The target is a GIY-YIG nuclease family protein from Nitrobacteraceae: MLMIAVDWYGPFNSIRSAKVVCEQNGVTDFLYLAISKDGKDKSYIGLSGNATGRLTEAHHILGGLEEGDIDLWIGLISSQSEAGRKPADAYVTHSGVLHIAEHMIAYLLETTENVSKRRNPPERSAAVFSRWFWPVAPWKRRSHRAHPKWPDFIEFDADEKFAKLTWFGGKLVKYDAEQIEGLKRD

The starting design is a helical minibinder of 63 residues: MKEYILNELGIDPEEDKDLIRAILFYMIRQILKHDYGVTDLEELERKSSEIVKKFLKKDFGID

This is the structural model for those sequences.
Amino acid sequence: MLMIAVDWYGPFNSIRSAKVVCEQNGVTDFLYLAISKDGKDKSYIGLSGNATGRLTEAHHILGGLEEGDIDLWIGLISSQSEAGRKPADAYVTHSGVLHIAEHMIAYLLETTENVSKRRNPPERSAAVFSRWFWPVAPWKRRSHRAHPKWPDFIEFDADEKFAKLTWFGGKLVKYDAEQIEGLKRD
Amino acid sequence: MKEYILNELGIDPEEDKDLIRAILFYMIRQILKHDYGVTDLEELERKSSEIVKKFLKKDFGID
């Protein structure tokens, strides 16, 4: 049972400002979440690493957006352990965990700009939960999620084709295998 | 299980009660499914809810 804790830092108004903060703090491997503010309801989840460096001003989705037209969040993996198992954590690489979290988010939240990752469900069961922080020292914890549509806890069972999305404070969404197939038709 | 949630995940028991509940439910459901062979979804949810309620009260003081 894989559990992925993501600590999100934001919002940043530009790719450049986010990259400056990452460089100043030695952050090289991260998730990024972009939400448009231009009323088009666009969203994108991606990952960046030492080898790929994908979060750039020439980004194929984000590079055309004006400064101030996006809210950008940097997500750091704060735990990737398989709870209640030893030595299960030794089998999942940090890069593999970033890919799993990215895929789960793109597929289950239907991020509008993630076309290919929305087609197929994740290959393994996992849970992803989010904690939200201000993007400046002392990195204070936030009480509010980045967007009303962003759940606090995401759960996916690859064997049963079951998903559970939880918004703390009221909303719960459950999907069975047929409902999950309906999500990916877009 | 308490030590994992508080120390490894870095969960604040005063601020993150709903998160603790969600994590416990996920963990217990996975244990029942994979270690005890509970495959019926209604039974799995029912048994895990009972166990989670006990752990919440016993280990975290959460009703």

The site spans target strands carrying Met3, Phe129, Arg131, Phe153 and Glu155, with loops contributing Met1, Ser81 and Phe168. Structures and outcomes alike are a prediction model's estimates, and nothing here is measured. Each candidate mutates the incumbent, the best binder so far, and is compared with it.

Problem: What do Glu8Arg, Ile11Ala, Asp18Asn and Leu19Ile do to the starting design?

Solution: They bring a large predicted loss, with no reliable pose. In the incumbent, Glu8 hydrogen-bonds to target Ser81, while Ile11, Asp18 and Leu19 share the target's Phe129, Phe153 and Phe168. Shrinking or reshaping side chains may loosen that fit.

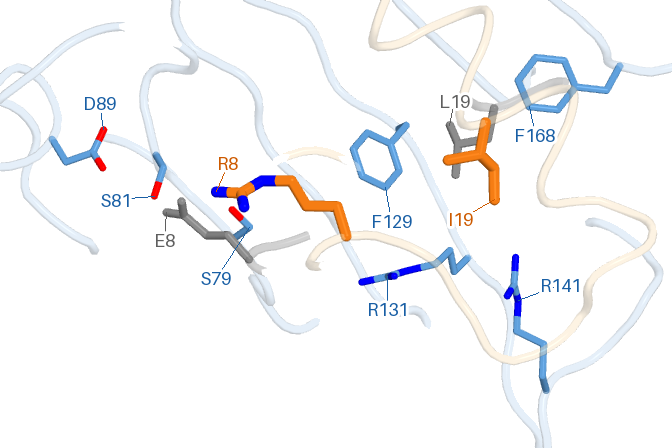
Glu8Arg and Leu19Ile, overlaid on the earlier pose near target Ser81 and Phe129, with old side chains gray, new ones orange and target residues blue. The close-ups each come from a single predicted structure, whose polar contacts are dashed; the discussion ignores those that don't recur across predictions.

Problem: How does a candidate with Asp18Tyr, Leu19Val, Met27Val and Leu41Glu fare?

Solution: It is far inferior by the score, and its placement is uncertain. Leu19 lies against the target's phenylalanines, and Met27 against target Met1, Met3 and Ala83; shorter valines may not reach.

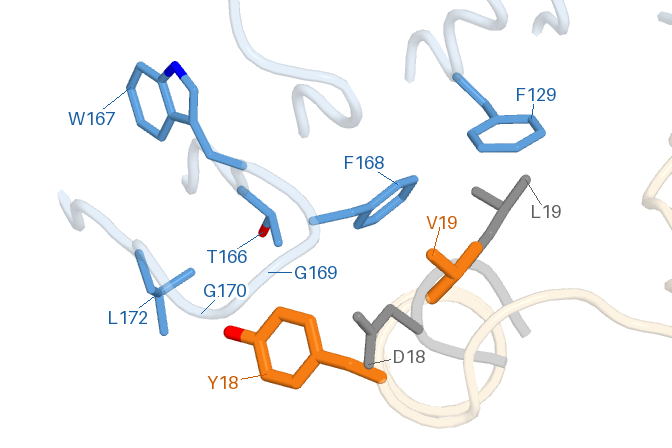
Leu19Val and Asp18Tyr near target Phe129 and Phe168.

Problem: What follows from Glu8Met, Ile11Phe, Ile23Lys and Arg29Ala?

Solution: The candidate badly underperforms in silico, without a dependable pose. Lys23 would bring charge to where isoleucine meets target Met3, Phe129 and Phe153, and Ala29 cannot keep the salt bridge to target Glu155. Either could contribute.

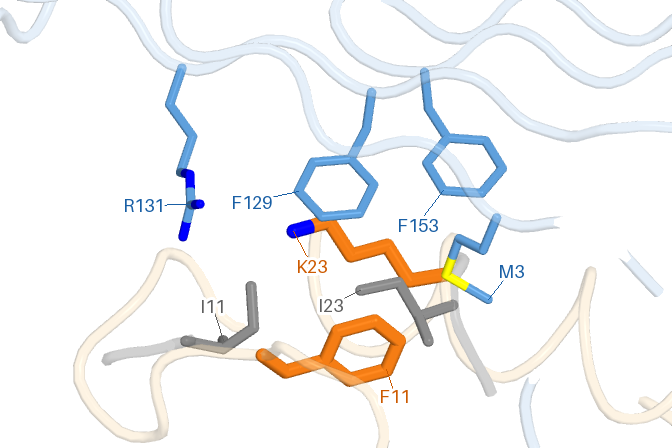
Ile23Lys and Ile11Phe, overlaid on the earlier pose near target Met3, Phe129 and Phe153.

Problem: What about Tyr4Gln, Leu19Phe, Ala22Thr and Tyr26Arg?

Solution: These are predicted to diminish binding sharply, leaving the pose unresolved. Tyr26, on the second helix, nestles among target Met1, Met3, Ala126, Ala127, Phe153 and Glu155. Arginine probably suits this mostly nonpolar pocket poorly, though its effect is not isolated.

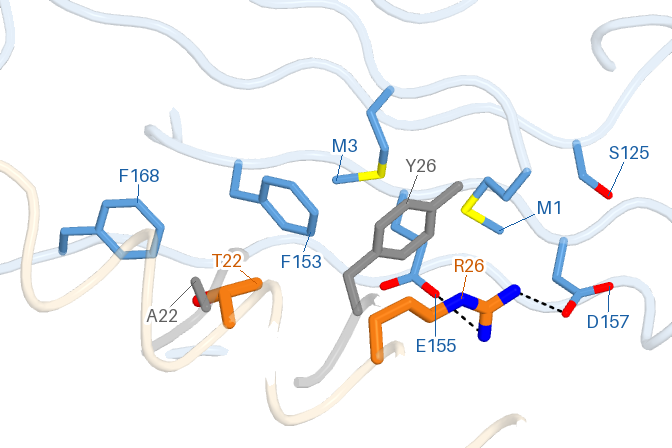
Tyr26Arg and Ala22Thr near target Met3, Phe153 and Glu155.

Problem: How do Tyr4Ile and Glu8Ser, on the first helix, compare?

Solution: Predicted binding is essentially unchanged, and the incumbent stays. Both hydrogen bonds to target Ser81 vanish, leaving only glancing contacts with that loop, while binder Leu9 gains contact with target Met3. Those bonds appear dispensable.

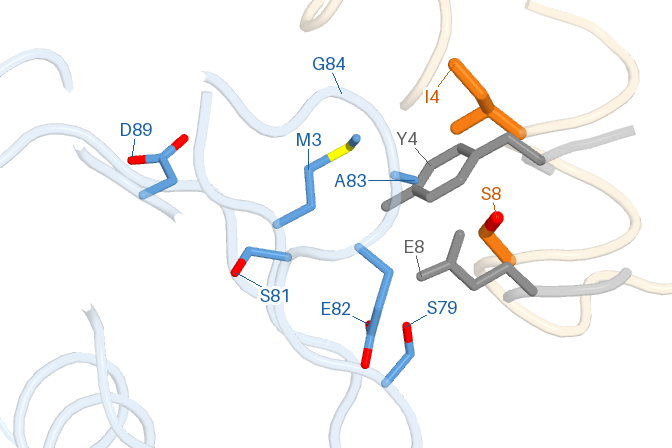
Tyr4Ile and Glu8Ser beside target Ser79, Ser81 and Ala83.

Problem: What comes of Ala22His with Glu45Asp?

Solution: A steep predicted loss results, with no trustworthy pose. Ala22 sits against target Phe153 and Phe168, where histidine may be too bulky. Shortening Glu45 could also break its salt bridge to target Lys174.

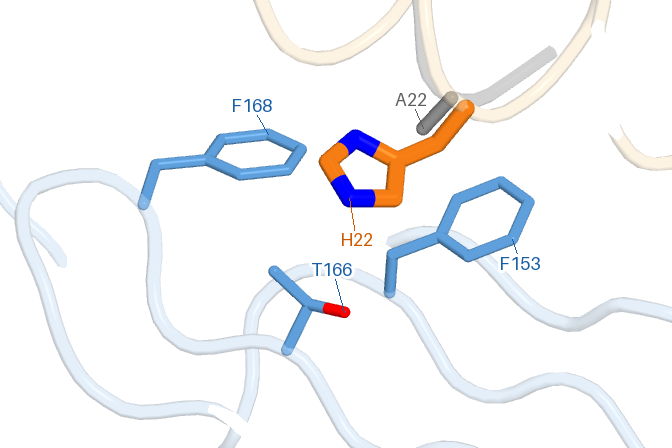
Ala22His beside target Phe153 and Phe168.

Problem: What happens with Asp18Thr, Leu19Ala, Ile23Lys and Lys33Glu?

Solution: The candidate is greatly inferior by the score and has no settled placement. Ala19 offers the target's phenylalanines less surface, Lys23 again introduces charge, and Glu33 could repel target Asp157, the former salt-bridge partner.

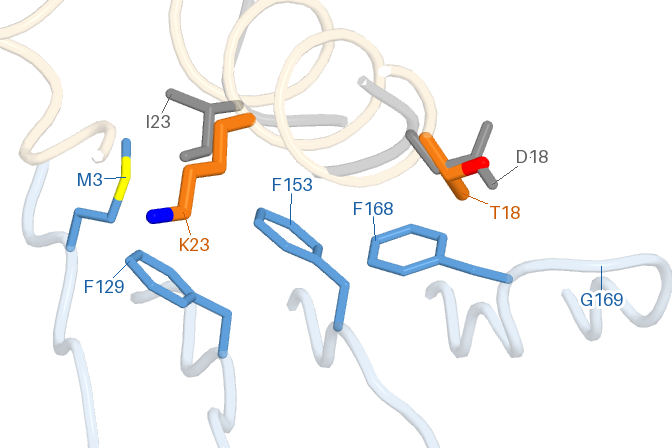
Asp18Thr and Ile23Lys, overlaid on the earlier pose near target Phe129, Phe153 and Phe168.

Problem: Where do Tyr26Ala and Gln30Ile leave the binder?

Solution: It underperforms in silico. Ile30 keeps glutamine's contact with target Met1, but Ala26 merely grazes target Met3 and Glu155, and neighboring Met27 loses both target methionines. The missing ring is the likelier cause.

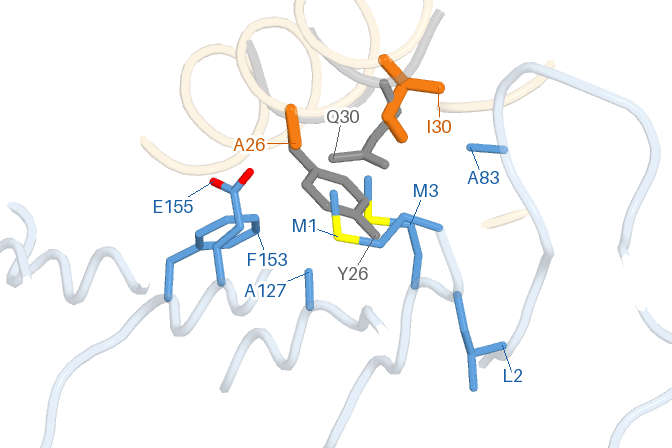
Tyr26Ala and Gln30Ile near target Met1, Met3 and Phe153.

Problem: What is the effect of Phe25Met with Tyr26Glu?

Solution: The predicted loss is large, and the pose is uncertain. Phe25 only brushes target Lys164, so suspicion falls on Glu26, which replaces the ring with a negative charge near target Glu155.

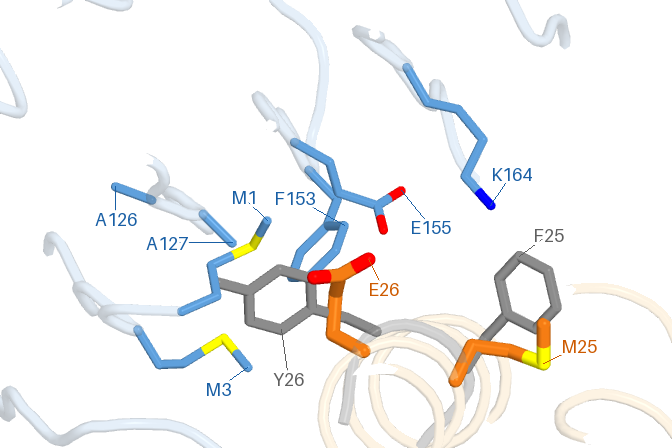
Tyr26Glu and Phe25Met near target Phe153, Glu155 and Lys164.

Problem: How do Glu3Asp, Glu8Asp, Arg29Lys and Leu41Arg fare together?

Solution: They are predicted to boost binding, and this candidate becomes the incumbent. Arg41 on the third helix lies against target Phe162, where leucine had no lasting contact; arginine's flat, charged tip suits aromatic rings. Lys29 keeps the bridge to target Glu155, although close to target Lys164. Asp3 stays off the interface, Asp8 loses the bond to target Ser81, and Tyr26 gives up some contacts. Arg41 is a plausible but unproven source of the gain.

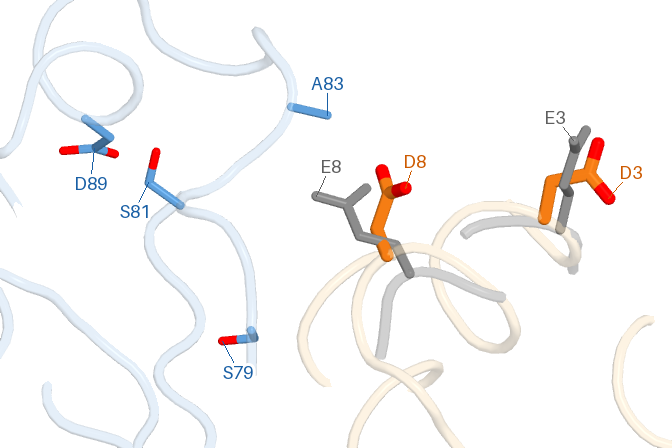
Glu8Asp and Glu3Asp, shown with target Ser79, Ser81 and Ala83.

Problem: What do Tyr4Phe, Ala22Gly, Phe25Arg and Met27Ile do?

Solution: They are predicted to diminish binding greatly, with no credible pose. Gly22 removes the methyl facing target Phe153 and Phe168 and may destabilize the helix, while Arg25 could repel target Lys164.

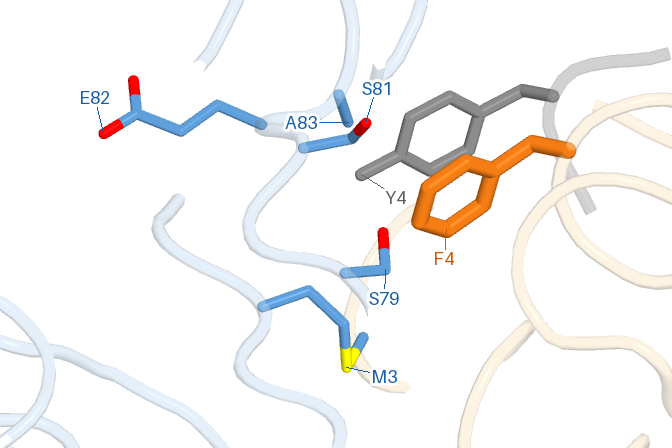
Tyr4Phe beside target Ser81, Glu82 and Ala83.

Problem: What results from Ile11Leu, Glu15Lys, Ile23Ser and Val52Ala?

Solution: There is a predicted gain, and all four carry forward. Leu11 still rests on target Phe129, Lys15 still only skims target Arg141, and Ala52 makes no lasting contact. Ser23 largely gives up isoleucine's packing against target Met3 and Phe129. Meanwhile, binder Asp16 gains a salt bridge to target Arg131, and binder Met27 regains target Met3. These shifts may compensate, but no single mutation can be credited.

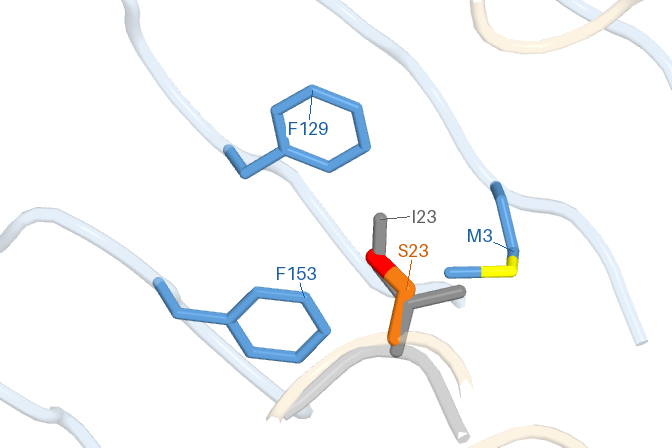
Ile23Ser facing target Met3, Phe129 and Phe153.

Problem: How does Leu19Met with Gln30Gly compare?

Solution: It is inferior by the score. Met19 reaches target Asp152 and Phe153 but leaves target Arg131, which also loses its bridge to binder Asp16. Gly30 scarcely meets target Met1 and may weaken the helix. New hydrogen bonds from Tyr26 to the target backbone apparently do not make up for this.

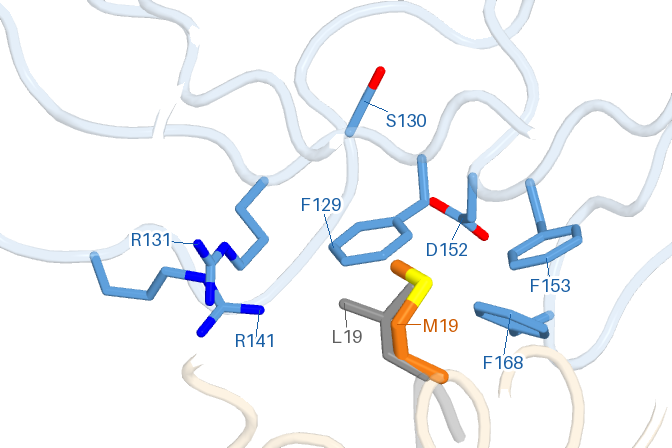
Leu19Met among target Phe129, Arg131, Phe153 and Phe168.

Problem: What about Phe25Gln with Lys47Arg?

Solution: This candidate outperforms the incumbent in silico and replaces it. Gln25, like phenylalanine, only brushes target Lys164, and position 47 remains off the interface. Binder Arg41 gains a hydrogen bond to target Glu160's backbone, but the mutated residues' own contacts do not explain the gain.

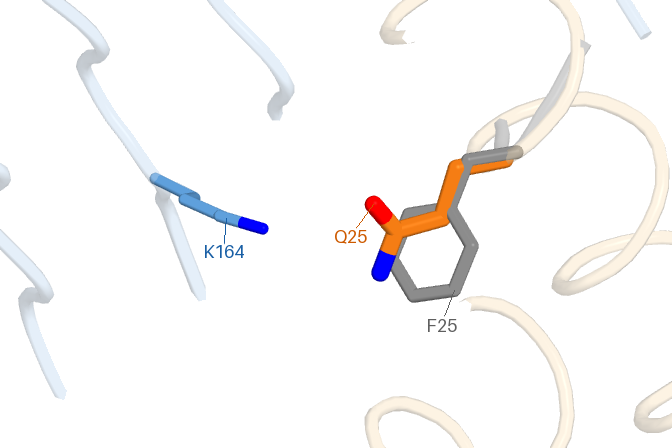
Phe25Gln near target Lys164.

Problem: What follows from Leu19Tyr and Tyr26His?

Solution: A large predicted loss follows, without a reliable pose. Tyrosine may crowd leucine's place among target Phe129, Arg131 and Phe168, while the smaller, more polar histidine may cover target Met3 and Phe153 poorly.

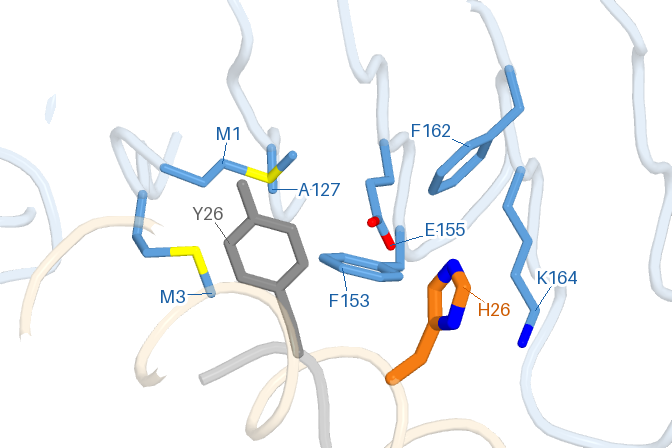
Tyr26His near target Met3, Phe153 and Glu155.

Problem: How do Leu19Glu and Glu45His fare?

Solution: The pair heavily underperforms in silico. Glu19 forms a salt bridge to target Arg141 and keeps Phe168, but abandons target Phe129 and Arg131. His45 loses glutamate's bridge, by now to target Lys164, and binder Arg41 loses its hydrogen bond. The new ion pair seems a poor exchange.

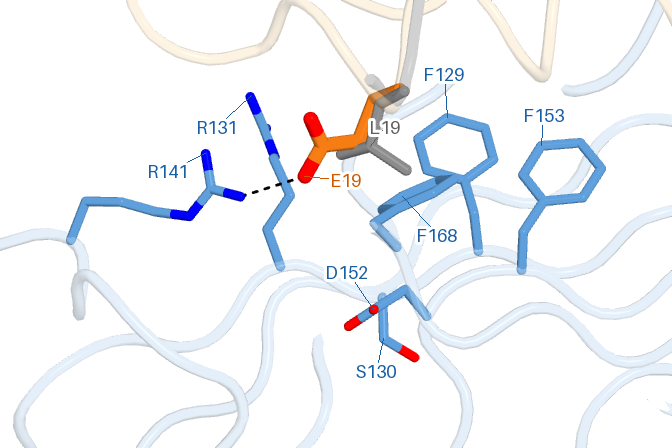
Leu19Glu among target Phe129, Arg141 and Phe168.

Problem: What happens with Leu9Thr, Leu11Tyr, Leu19Phe and Lys33Leu?

Solution: The candidate is far inferior by the score, with its placement in doubt. All three original leucines touch target Phe129, so their replacements probably disrupt a shared nonpolar cluster. Leu33 also cannot pair with target Asp157.

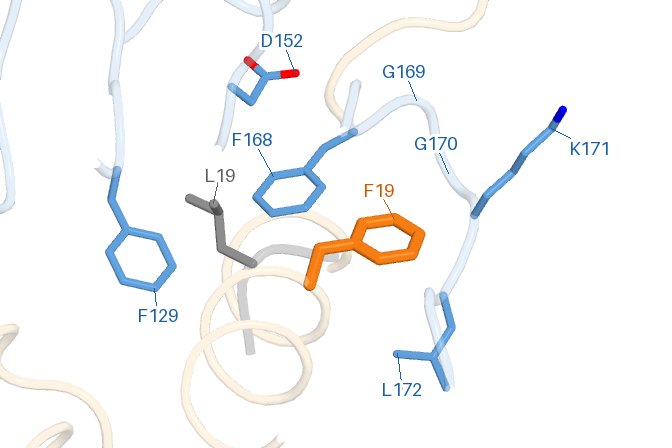
Leu19Phe near target Phe129 and Phe168.

Problem: What do Asp8Ile, Leu19Val, Tyr26Glu and Lys33Gln bring?

Solution: They are predicted to diminish binding severely, and no clear pose emerges. Valine and glutamate again displace central packing residues. Gln33 lacks the charge to pair with target Asp157, and Ile8 lacks the polar side chain of Asp8, which now hydrogen-bonds to target Ser81.

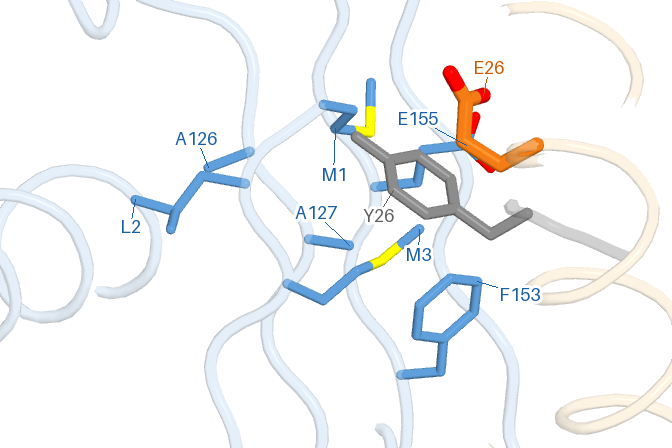
Tyr26Glu near target Met3, Ala127 and Glu155.

The best design is the incumbent formed by adding Phe25Gln and Lys47Arg to the earlier accepted mutations. It far outperforms the start in silico and has a confidently predicted interface: MKDYILNDLGLDPEKDKDLIRASLQYMIKQILKHDYGVTDREELERRSSEIAKKFLKKDFGID

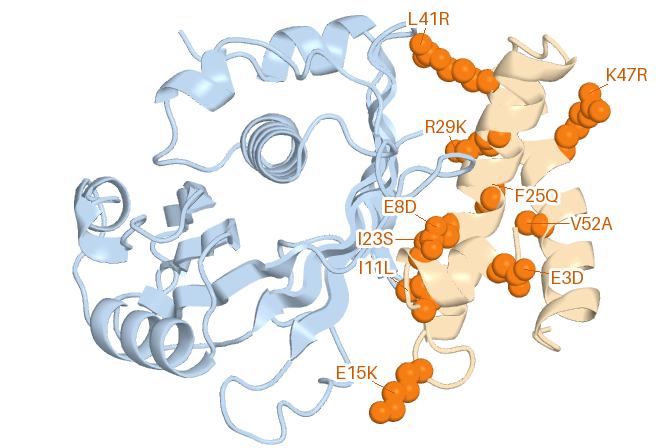
The final complex, with the target pale blue, the binder pale orange and side chains that differ from the start as orange spheres.

The predictions favor a close nonpolar fit to the target's strands. Binder Leu9, Leu11 and Leu19 gather around target Phe129, small Ala22 meets target Phe153 and Phe168, Tyr26 covers target Met3, Ala127 and Phe153, and Met27 meets the target's Met1 and Met3. Every candidate replacing Leu19, Ala22 or Tyr26 shows a predicted loss, though none changes one of them alone.

Around this core, the predictions favor complementary charges: binder Asp16 with target Arg131 and Arg141, Lys29 with target Glu155, Lys33 with target Asp157, and Glu45 with target Lys164. Binder Arg41 adds contact with target Phe162 and Glu160. Positions 4 and 8 appear more forgiving, and position 23 accepts serine. The changes to avoid, on these predictions, are charge at positions 19, 23 or 26, loss of the tyrosine at 26, resizing at 19 or 22, and glycine within the second helix.